The starting design was a 66-residue minibinder that laid two helices across YxdL, the ATP-binding protein of a bacterial ABC transporter.

Target sequence: MKRIEAERIEKIYGKGDAAVTAVREASFVIEAGEFAAVMGESGSGKSTLLSIIGALNTPTSGRLTVDGVDVYALGQDERADFRRESLGFVFQNFNLISYLTLAENVMLPLAVVRGSKRRKREMAMEALGRVGLSSKAGRLPGQVSGGEQERVAIARAIVNSPPILLADEPTGNLDSKTGKEIMNLICALNREGMTIVMVTHNPEYARYAGKVLHVTDGVLV

Starting design: ERERLERANLILFFLQGSYIARRVLEDAGLDDPEHPEAGRAALREFFRQMAEDIDALRRKLEEAEQ

In silico complex, binder last:
Amino acid sequence: MKRIEAERIEKIYGKGDAAVTAVREASFVIEAGEFAAVMGESGSGKSTLLSIIGALNTPTSGRLTVDGVDVYALGQDERADFRRESLGFVFQNFNLISYLTLAENVMLPLAVVRGSKRRKREMAMEALGRVGLSSKAGRLPGQVSGGEQERVAIARAIVNSPPILLADEPTGNLDSKTGKEIMNLICALNREGMTIVMVTHNPEYARYAGKVLHVTDGVLV
Amino acid sequence: ERERLERANLILFFLQGSYIARRVLEDAGLDDPEHPEAGRAALREFFRQMAEDIDALRRKLEEAEQ
């Protein structure tokens, strides 16, 4: 069973002479449980491709299928449900809410899930435990390191147990040692069966992936 | 408290959307102020989509009524 399949994905912004083709006829498969890296220079189309895989950016043409679901054939409400149930997102800049505790940040995706507040807090604590931060659950983002903030962002991304994790330069704001710790955490999630798609420009981190998709000037090579 | 966390979810959605918009603009030089048309088109398309997604999120938060 295929987990992520892209068939001739194209993305064009603008019209006429001002149009920019950000992705040109990209076709690929990422199998369930694979760790795939999307590598390219700044401006290569890798971020556009990740946003399309993330159900956040409708392609101009082509088809994206995830576990047999034609993602961009879904209505808006169904696509939003798909995003929340199937995809966890980790970004370079963490996007933690500064006035919420670490546990409260991790609970945010659970707001749309049925269940008691106590059960949701238990789920958030379990996710924090998976990233080694149970003891700091009551702290604010400003009270922990960048590496710890990244671990919280990962816990938030996985709290709903999504099958797919999308990571955009997840170590880009971290020093080399801390970055390797984060990469080891992502690899552990992959070993547990999670499918990983990571956008990076760093060949060292791309080597953690079992598959590398190279993107140059919008073309998957 | 419930209102507080619901508001924080909308803020998170905005932060994530803004991050992704910036990354999309950086693709293929769409953030070039001297060649603004494709960048404007990308932003217009992205913010329209984001507005629809915010409406969907608000509906789901209301439906979940804790």
């Amino acid at each position: 069973m295929k987990r992520i399949e892209a068939e001739r994905i194209e993305k064009i912004y603008g019209k006429g002479d001002a149009a920019v083709t950000a992705v040109r006829e990209a076709s690929f498969v990422i199998e369930a449980g694979e760790f795939a890296a999307v590598m390219g220079e700044s401006g290569s189309g890798k971020s556009t491709l990740l946003s399309i895989i993330g159900a956040l950016n409708t392609p101009t043409s082509g088809r994206l299928t995830v576990d047999g679901v034609d993602v961009y054939a879904l209505g808006q409400d169904e696509r939003a449900d798909f995003r929340r149930e199937s995809l966890g997102f980790v970004f370079q800049n963490f996007n933690l809410i500064s006035y919420l505790t670490l546990a409260e940040n991790v609970m945010l995706p659970l707001a749309v899930v049925r269940g008691s507040k106590r059960r949701k807090r238990e789920m958030a604590m379990e996710a924090l435990g998976r990233v080694g931060l149970s003891s700091k659950a009551g702290r604010l983002p400003g009270q922990v390191s960048g590496g710890e903030q990244e671990r919280v962002a990962i816990a938030r991304a996985i709290v709903n147990s999504p099958p797919i994790l999308l990571a955009d330069e997840p170590t880009g704001n971290l020093d080399s040692k801390t970055g390797k710790e984060i990469m080891n955490l992502i690899c552990a999630l992959n070993r547990e069966g999670m499918t990983i798609v990571m956008v990076t420009h760093n060949p060292e981190y791309a080597r953690y992936a079992g598959k590398v998709l190279h993107v140059t000037d919008g073309v998957l090579v | 408290e419930r209102e507080r966390l619901e508001r924080a979810n909308l803020i998170l959605f905005f932060l994530q959307g803004s991050y992704i918009a910036r990354r999309v603009l950086e693709d293929a030089g769409l953030d070039d102020p001297e060649h603004p048309e494709a960048g404007r088109a990308a932003l217009r398309e992205f913010f329209r989509q984001m507005a629809e997604d915010i409406d969907a999120l608000r509906r789901k938060l209301e439906e979940a009524e804790q």

The binder's first helix ran from target Glu104 and Leu108, past Phe91, to the target's glycine-rich loop around Gly45. Its second helix returned from target Tyr13 along a charged stretch bearing Asp77, Asp81 and Arg83, ending near Val112. All structures and binding outcomes were computed, and none were measured. Each variant was compared with its parent, the best design up to that point.

## Variant 1: Arg4Phe, Ala38Met

Binder Arg4 had formed a salt bridge with target Glu104, and binder Ala38 had rested on target Val20. Predicted affinity after these replacements turned out far lower, and they were dropped. No reliable pose emerged, so a lost charge pair and crowding by methionine were only possible explanations.

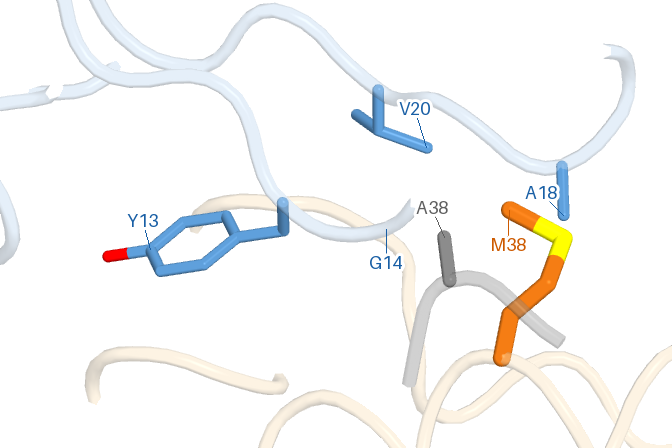
Ala38Met, with the old side chain gray, the new one orange, and target Tyr13, Ala18 and Val20 blue. Only one of the repeated predictions is pictured each time, with dashes for its possible hydrogen bonds; only those that persist from model to model count as bonds in the text.

## Variant 2: Glu1Asp, Ile11Ala, Ala28Ile, Gln66Arg

Binder Ile11 had lain against target Ile97 and Tyr99, while the other three made little or no contact. With these replacements, the binder roughly matched the parent in prediction, and the parent stayed. Ile28 reached target Tyr13 and Val20, perhaps offsetting the looser packing of binder Ala11 and the approach of binder Arg66 to like-charged target Arg114.

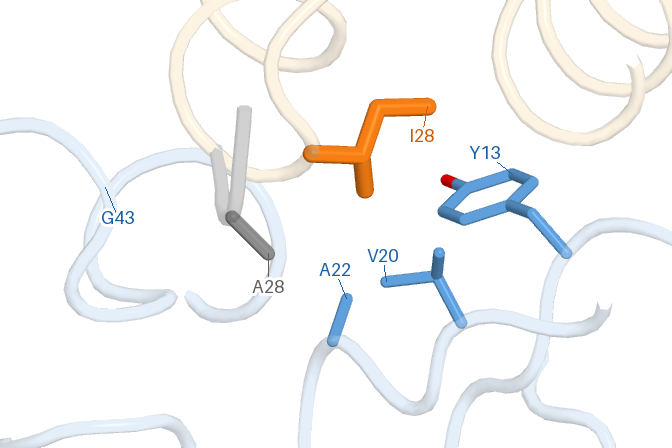
Ala28Ile beside target Tyr13, Val20 and Ala22.

## Variant 3: Leu12Gln, Ile20Leu

Binder Leu12 had touched target Leu108 and Arg156, and binder Ile20 target Leu56 and Phe91. This variant was predicted to bind about equally and was not kept. Gln12 added target Ile97, while Leu20 traded target Phe91 for Ser51, suggesting that both sites tolerated similarly sized side chains.

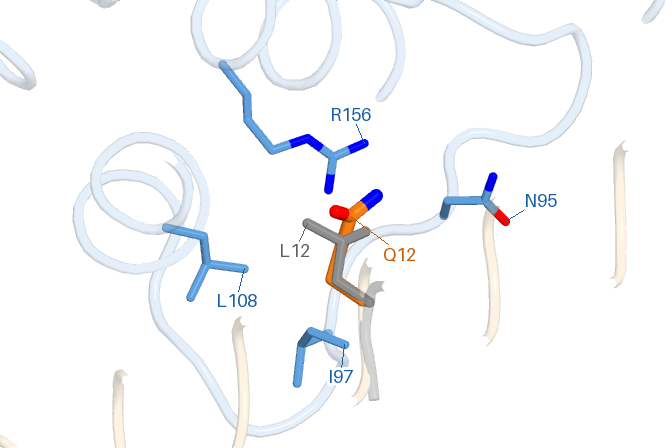
Leu12Gln among target Ile97, Leu108 and Arg156.

## Variant 4: Leu15Asn, Val24Phe, Glu52Leu, Lys60Tyr

In the binder, Leu15 had grazed target Asn95 and Ile97, Val24 had touched target Tyr13, Glu52 had hydrogen-bonded to target Gln76, and Lys60 had paired with target Asp81. The replacements rendered the binder far less potent in predicted binding and were discarded. It could not be placed with confidence, which left the cause unresolved.

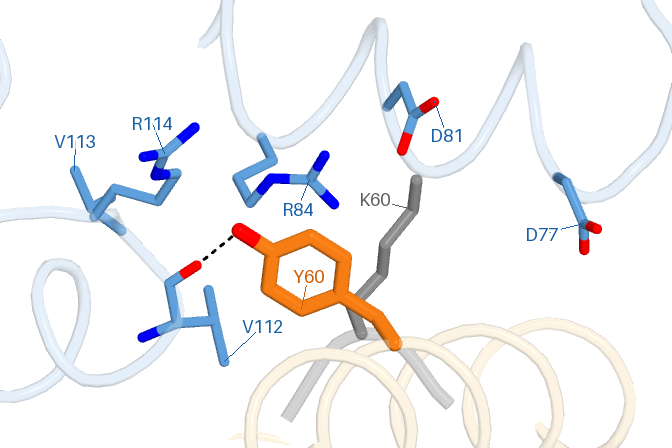
Lys60Tyr near target Asp81, Arg84 and Val112.

## Variant 5: Arg4Met, Asp27Asn

Binder Arg4 had paired with target Glu104, and binder Asp27 had hydrogen-bonded to the target backbone at Gly45, Ser47 and Thr48. When these replacements were introduced, predicted binding was greatly weakened, and the parent stayed. No dependable pose remained. Backbone NH groups in such loops favor an anion, so neutral asparagine may have fitted poorly, though losing Arg4 could also have mattered.

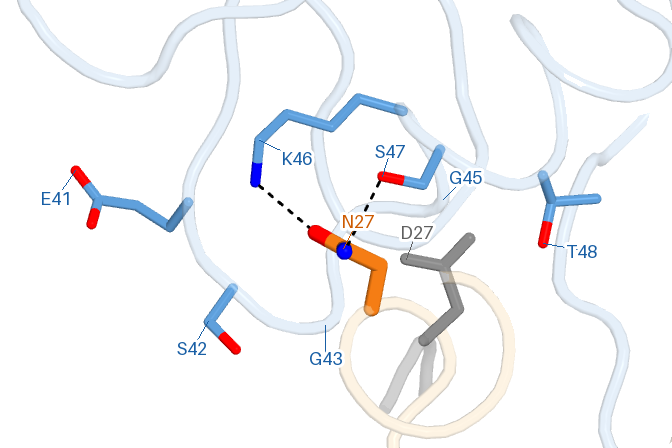
Asp27Asn beside target Gly45, Lys46, Ser47 and Thr48.

## Variant 6: Asn9Val, Ile11Glu

Binder Asn9 had hydrogen-bonded to the backbone of target Leu108, and binder Ile11 had leaned on target Ile97 and Tyr99. This variant's computed binding was stronger than the parent's, and it became the new parent. Glu11 hydrogen-bonded to target Tyr99, while Val9 only brushed target Leu108 and Ala111. The new bond plausibly helped, but neither replacement was tested alone.

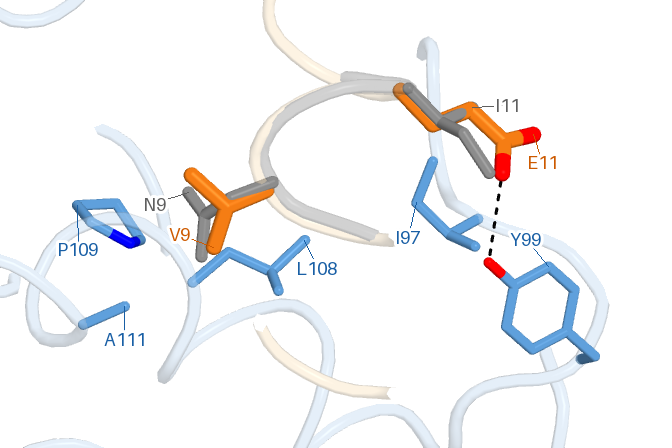
Ile11Glu and Asn9Val with target Ile97, Tyr99 and Leu108.

## Variant 7: Phe13His, Glu34Ala

Neither binder residue had held a steady target contact. Predicted affinity turned out essentially unchanged, and the parent stayed. The new side chains also remained free of the target, which probably explained the indifference.

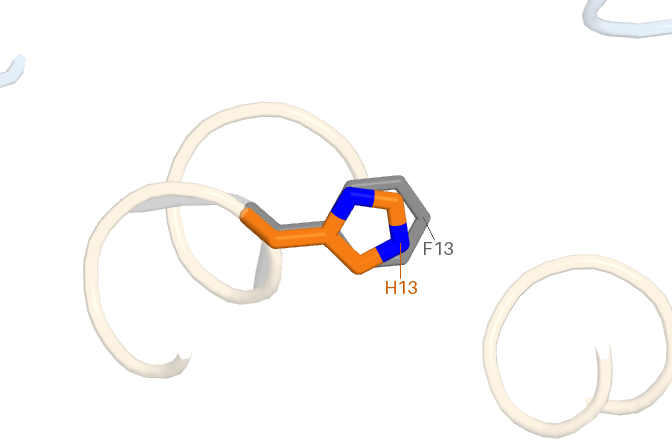
Phe13His, with no target residue close enough to draw.

## Variant 8: Val24Gln, Lys60Val

Binder Val24 had sat against target Tyr13 and Ser47, and binder Lys60 had bridged to target Asp81. With both replaced, the binder underperformed the parent in prediction and was set aside. Gln24 only skimmed the target, and Val60 still touched target Arg84 and Val112 but could form no salt bridge. Either loss could have been responsible, and both positions had also changed in variant 4.

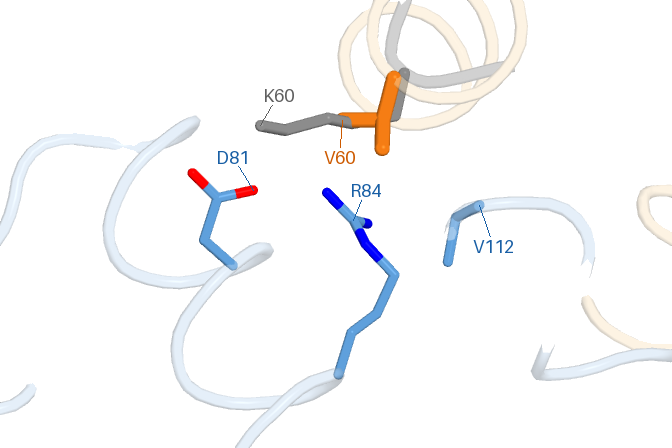
Lys60Val facing target Asp81, Arg84 and Val112.

## Variant 9: Arg22Gln, Ala64Val

Binder Arg22 had lacked a steady partner, and binder Ala64 had touched target Val112. The variant was expected to bind about equally and was not retained. Val64 extended to target Val113 and Arg114, but extra packing at this edge apparently added little.

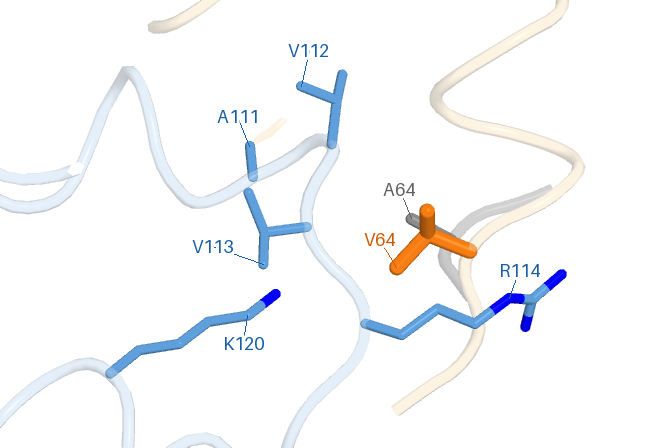
Ala64Val beside target Val112, Val113 and Arg114.

## Variant 10: Arg48Glu, Gln66Arg

Neither binder position had engaged the target consistently. The replacements left the binder about equally potent in modelled binding, so the parent stood. Neither new residue found a lasting partner, which was probably why the charge changes mattered little.

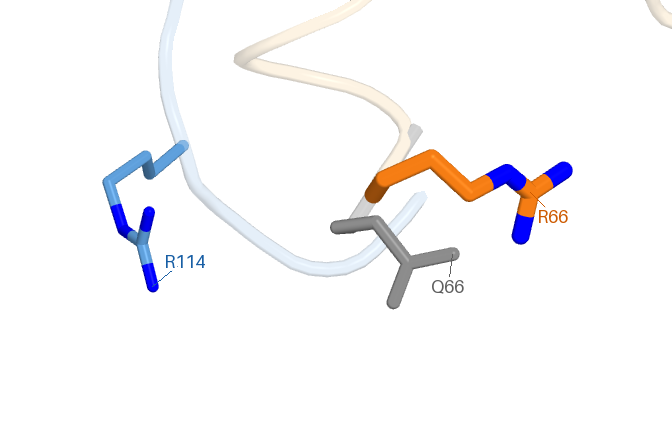
Gln66Arg near target Arg114.

## Variant 11: Arg23Gln, Asp27Tyr

Binder Arg23 had paired with target Asp168. Binder Asp27 had hydrogen-bonded along the target backbone from Gly43 to Ser47 and paired with target Lys46. When these replacements entered the parent, predicted binding was sharply weakened, and they were rejected. Gln23 lost the salt bridge, while Tyr27 lay against target Tyr13, Val20, Ala22 and Gly43 without the hydrogen bonds. As in variant 5, the loop appeared to need a small anion, although Asp27 was never replaced alone.

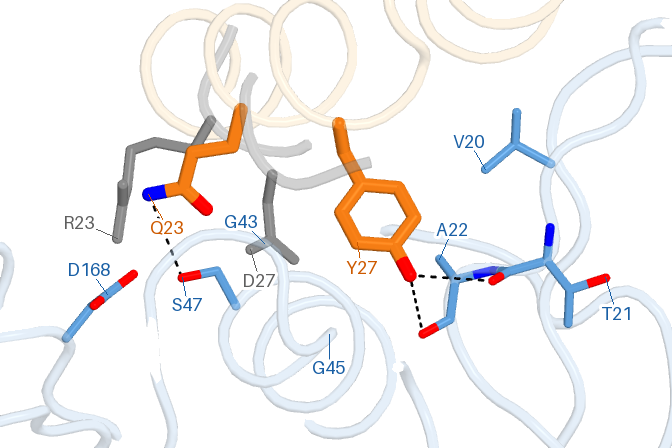
Asp27Tyr and Arg23Gln, with the old binder laid onto the new pose, near target Val20, Gly45, Ser47 and Asp168.

## Variant 12: Ala28Ile, Lys60Arg

Binder Ala28 had made glancing contact around target Tyr13 and Val20, and binder Lys60 had paired with target Asp81. Computed binding was on par with that of the parent, which was kept. Arg60 preserved the salt bridge and Ile28 packed more fully, but binder Asp27 lost its pairing with target Lys46, possibly cancelling any gain.

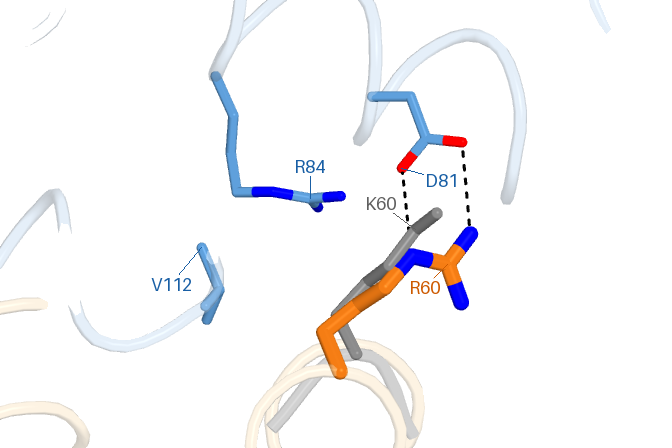
Lys60Arg with target Asp81, Arg84 and Val112.

## Variant 13: Arg2Glu, Ala21Leu

Both binder residues had been without stable target contacts. Predicted affinity after their replacement came out about the same, and the parent stayed. Glu2 and Leu21 found no partners either, suggesting that they lay outside the working interface.

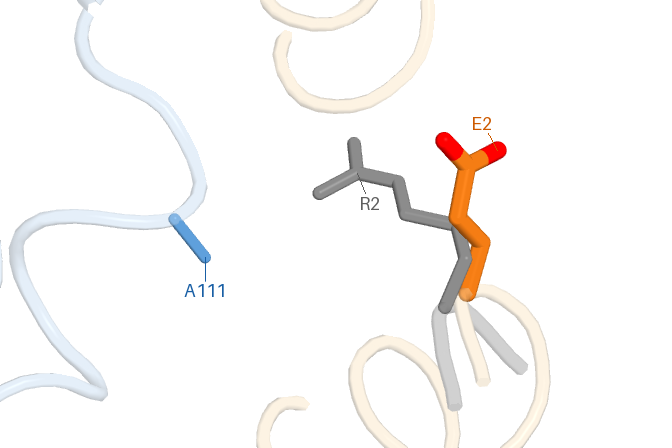
Arg2Glu near target Ala111.

## Variant 14: Lys60Arg, Leu61Ile

Binder Lys60 had bridged to target Asp81, and binder Leu61 had covered target Ala111 and Val112. With these replacements in place, the binder outperformed the parent in prediction and succeeded it. Arg60 kept the bridge, Ile61 retained only target Ala111, and binder Ala64 gained target Val113, while binder Arg4 lost its salt bridge. Since Lys60Arg had brought no gain in variant 12, Ile61 or the combination may have seated the helix end better.

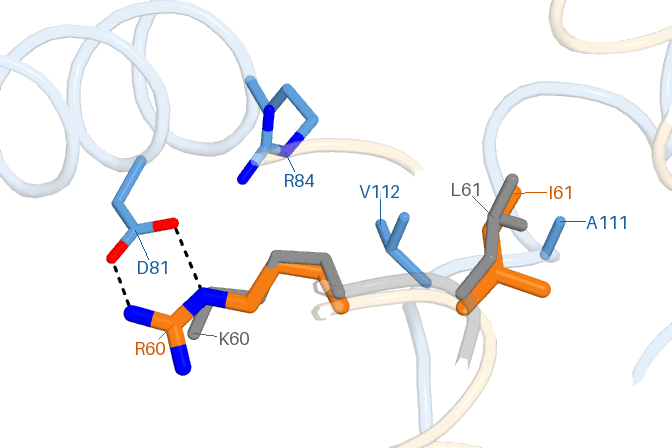
Lys60Arg and Leu61Ile against target Asp81, Arg84, Ala111 and Val112.

## Variant 15: Arg2Glu, Val9Ala, Glu52Val, Ala56Ile

In the binder, Arg2 had been free, Val9 had touched target Leu108, Glu52 had rested on target Gln76, and Ala56 had grazed target Asp77 and Arg84. This variant was predicted to bind better and became the parent. Ile56 nestled against target Gln76, Asp77 and Ala80, Val52 kept target Gln76, and Ala9 made only light contact. Binder Arg4 also regained target Glu104. Filling the space at position 56 was a plausible cause, though not an isolated one.

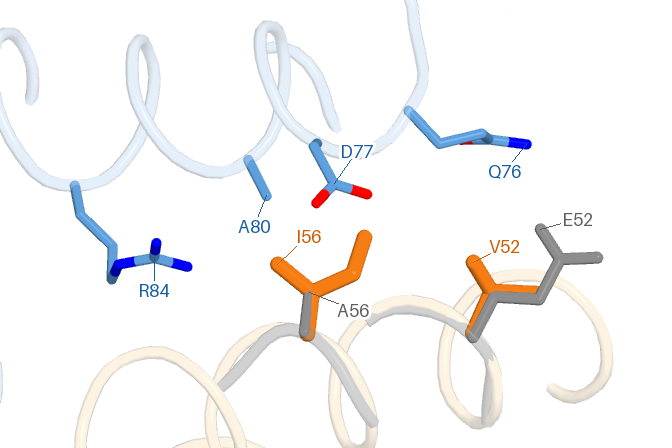
Ala56Ile and Glu52Val beside target Gln76, Asp77 and Ala80.

## Variant 16: Asp31Gly, Glu34Ala

These residues in the binder's connecting loop had made no steady target contact. Replacing them left the binder about equally potent in predicted binding, and the parent stayed. Both positions remained unengaged, and small gains and losses elsewhere seemed to balance.

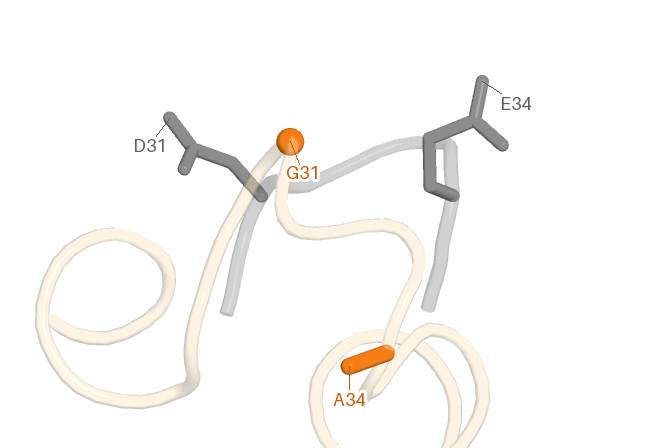
Glu34Ala and Asp31Gly, with the old binder laid onto the new pose and no target residue close enough to draw.

## Variant 17: Phe13His, Glu34Ala

In this parent, binder Phe13 had just brushed target Arg83, and binder Glu34 had no partner. When the pair was introduced, modelled binding was left essentially unchanged, and it was not adopted. Neither new residue held a contact, again suggesting that these positions contributed little.

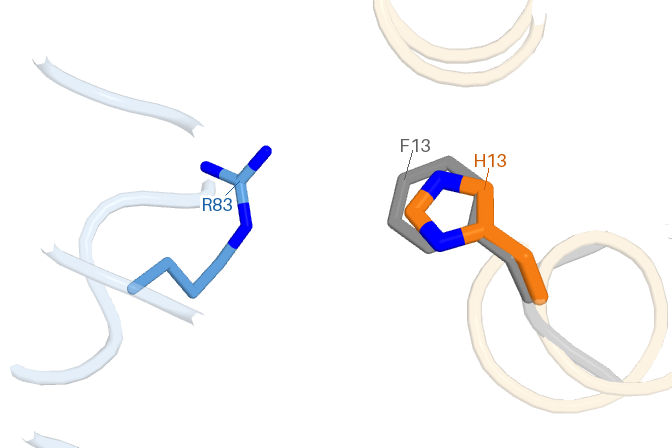
Phe13His near target Arg83.

## The best design and what the target favored

Variant 15 was the best overall, with a confidently modelled interface and predicted binding far better than the starting design's. It carried Arg2Glu, Asn9Ala, Ile11Glu, Glu52Val, Ala56Ile, Lys60Arg and Leu61Ile.

Final design: EEERLERAALELFFLQGSYIARRVLEDAGLDDPEHPEAGRAALREFFRQMAVDIDILRRRIEEAEQ

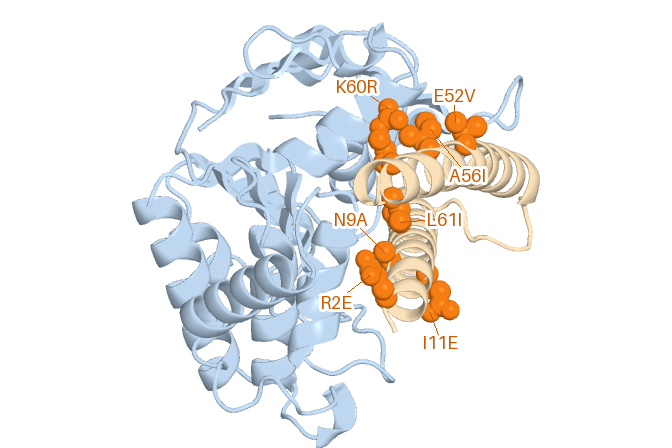
The final complex, with the target pale blue, the binder pale orange, and side chains that differ from the start as orange spheres.

Because replacements always came in groups, preferences at single positions remained inferences. On the binder's first helix, the predictions favored aspartate at 27 in the target's glycine-rich loop, arginine at 23 opposite target Asp168, and glutamate at 11 by target Tyr99. Arginine at 4 was worth keeping, although its salt bridge was not essential. Medium-sized side chains at binder positions 12, 20 and 24, along with binder Tyr19, supplied packing on target Leu108, Leu56, Tyr13 and Phe91.

On the second helix, the predictions favored a positive charge at 60 for target Asp81, flanked by branched hydrophobic residues at 52, 56 and 61. Binder Asp53 and Arg59, never varied, paired with target Arg83 and Asp77.

The predictions argued against removing the charges at binder positions 4, 23, 27 and 60, against bulky or polar residues at 24, and tentatively against bulk at 38. Variants that changed only positions away from the interface offered no predicted gain.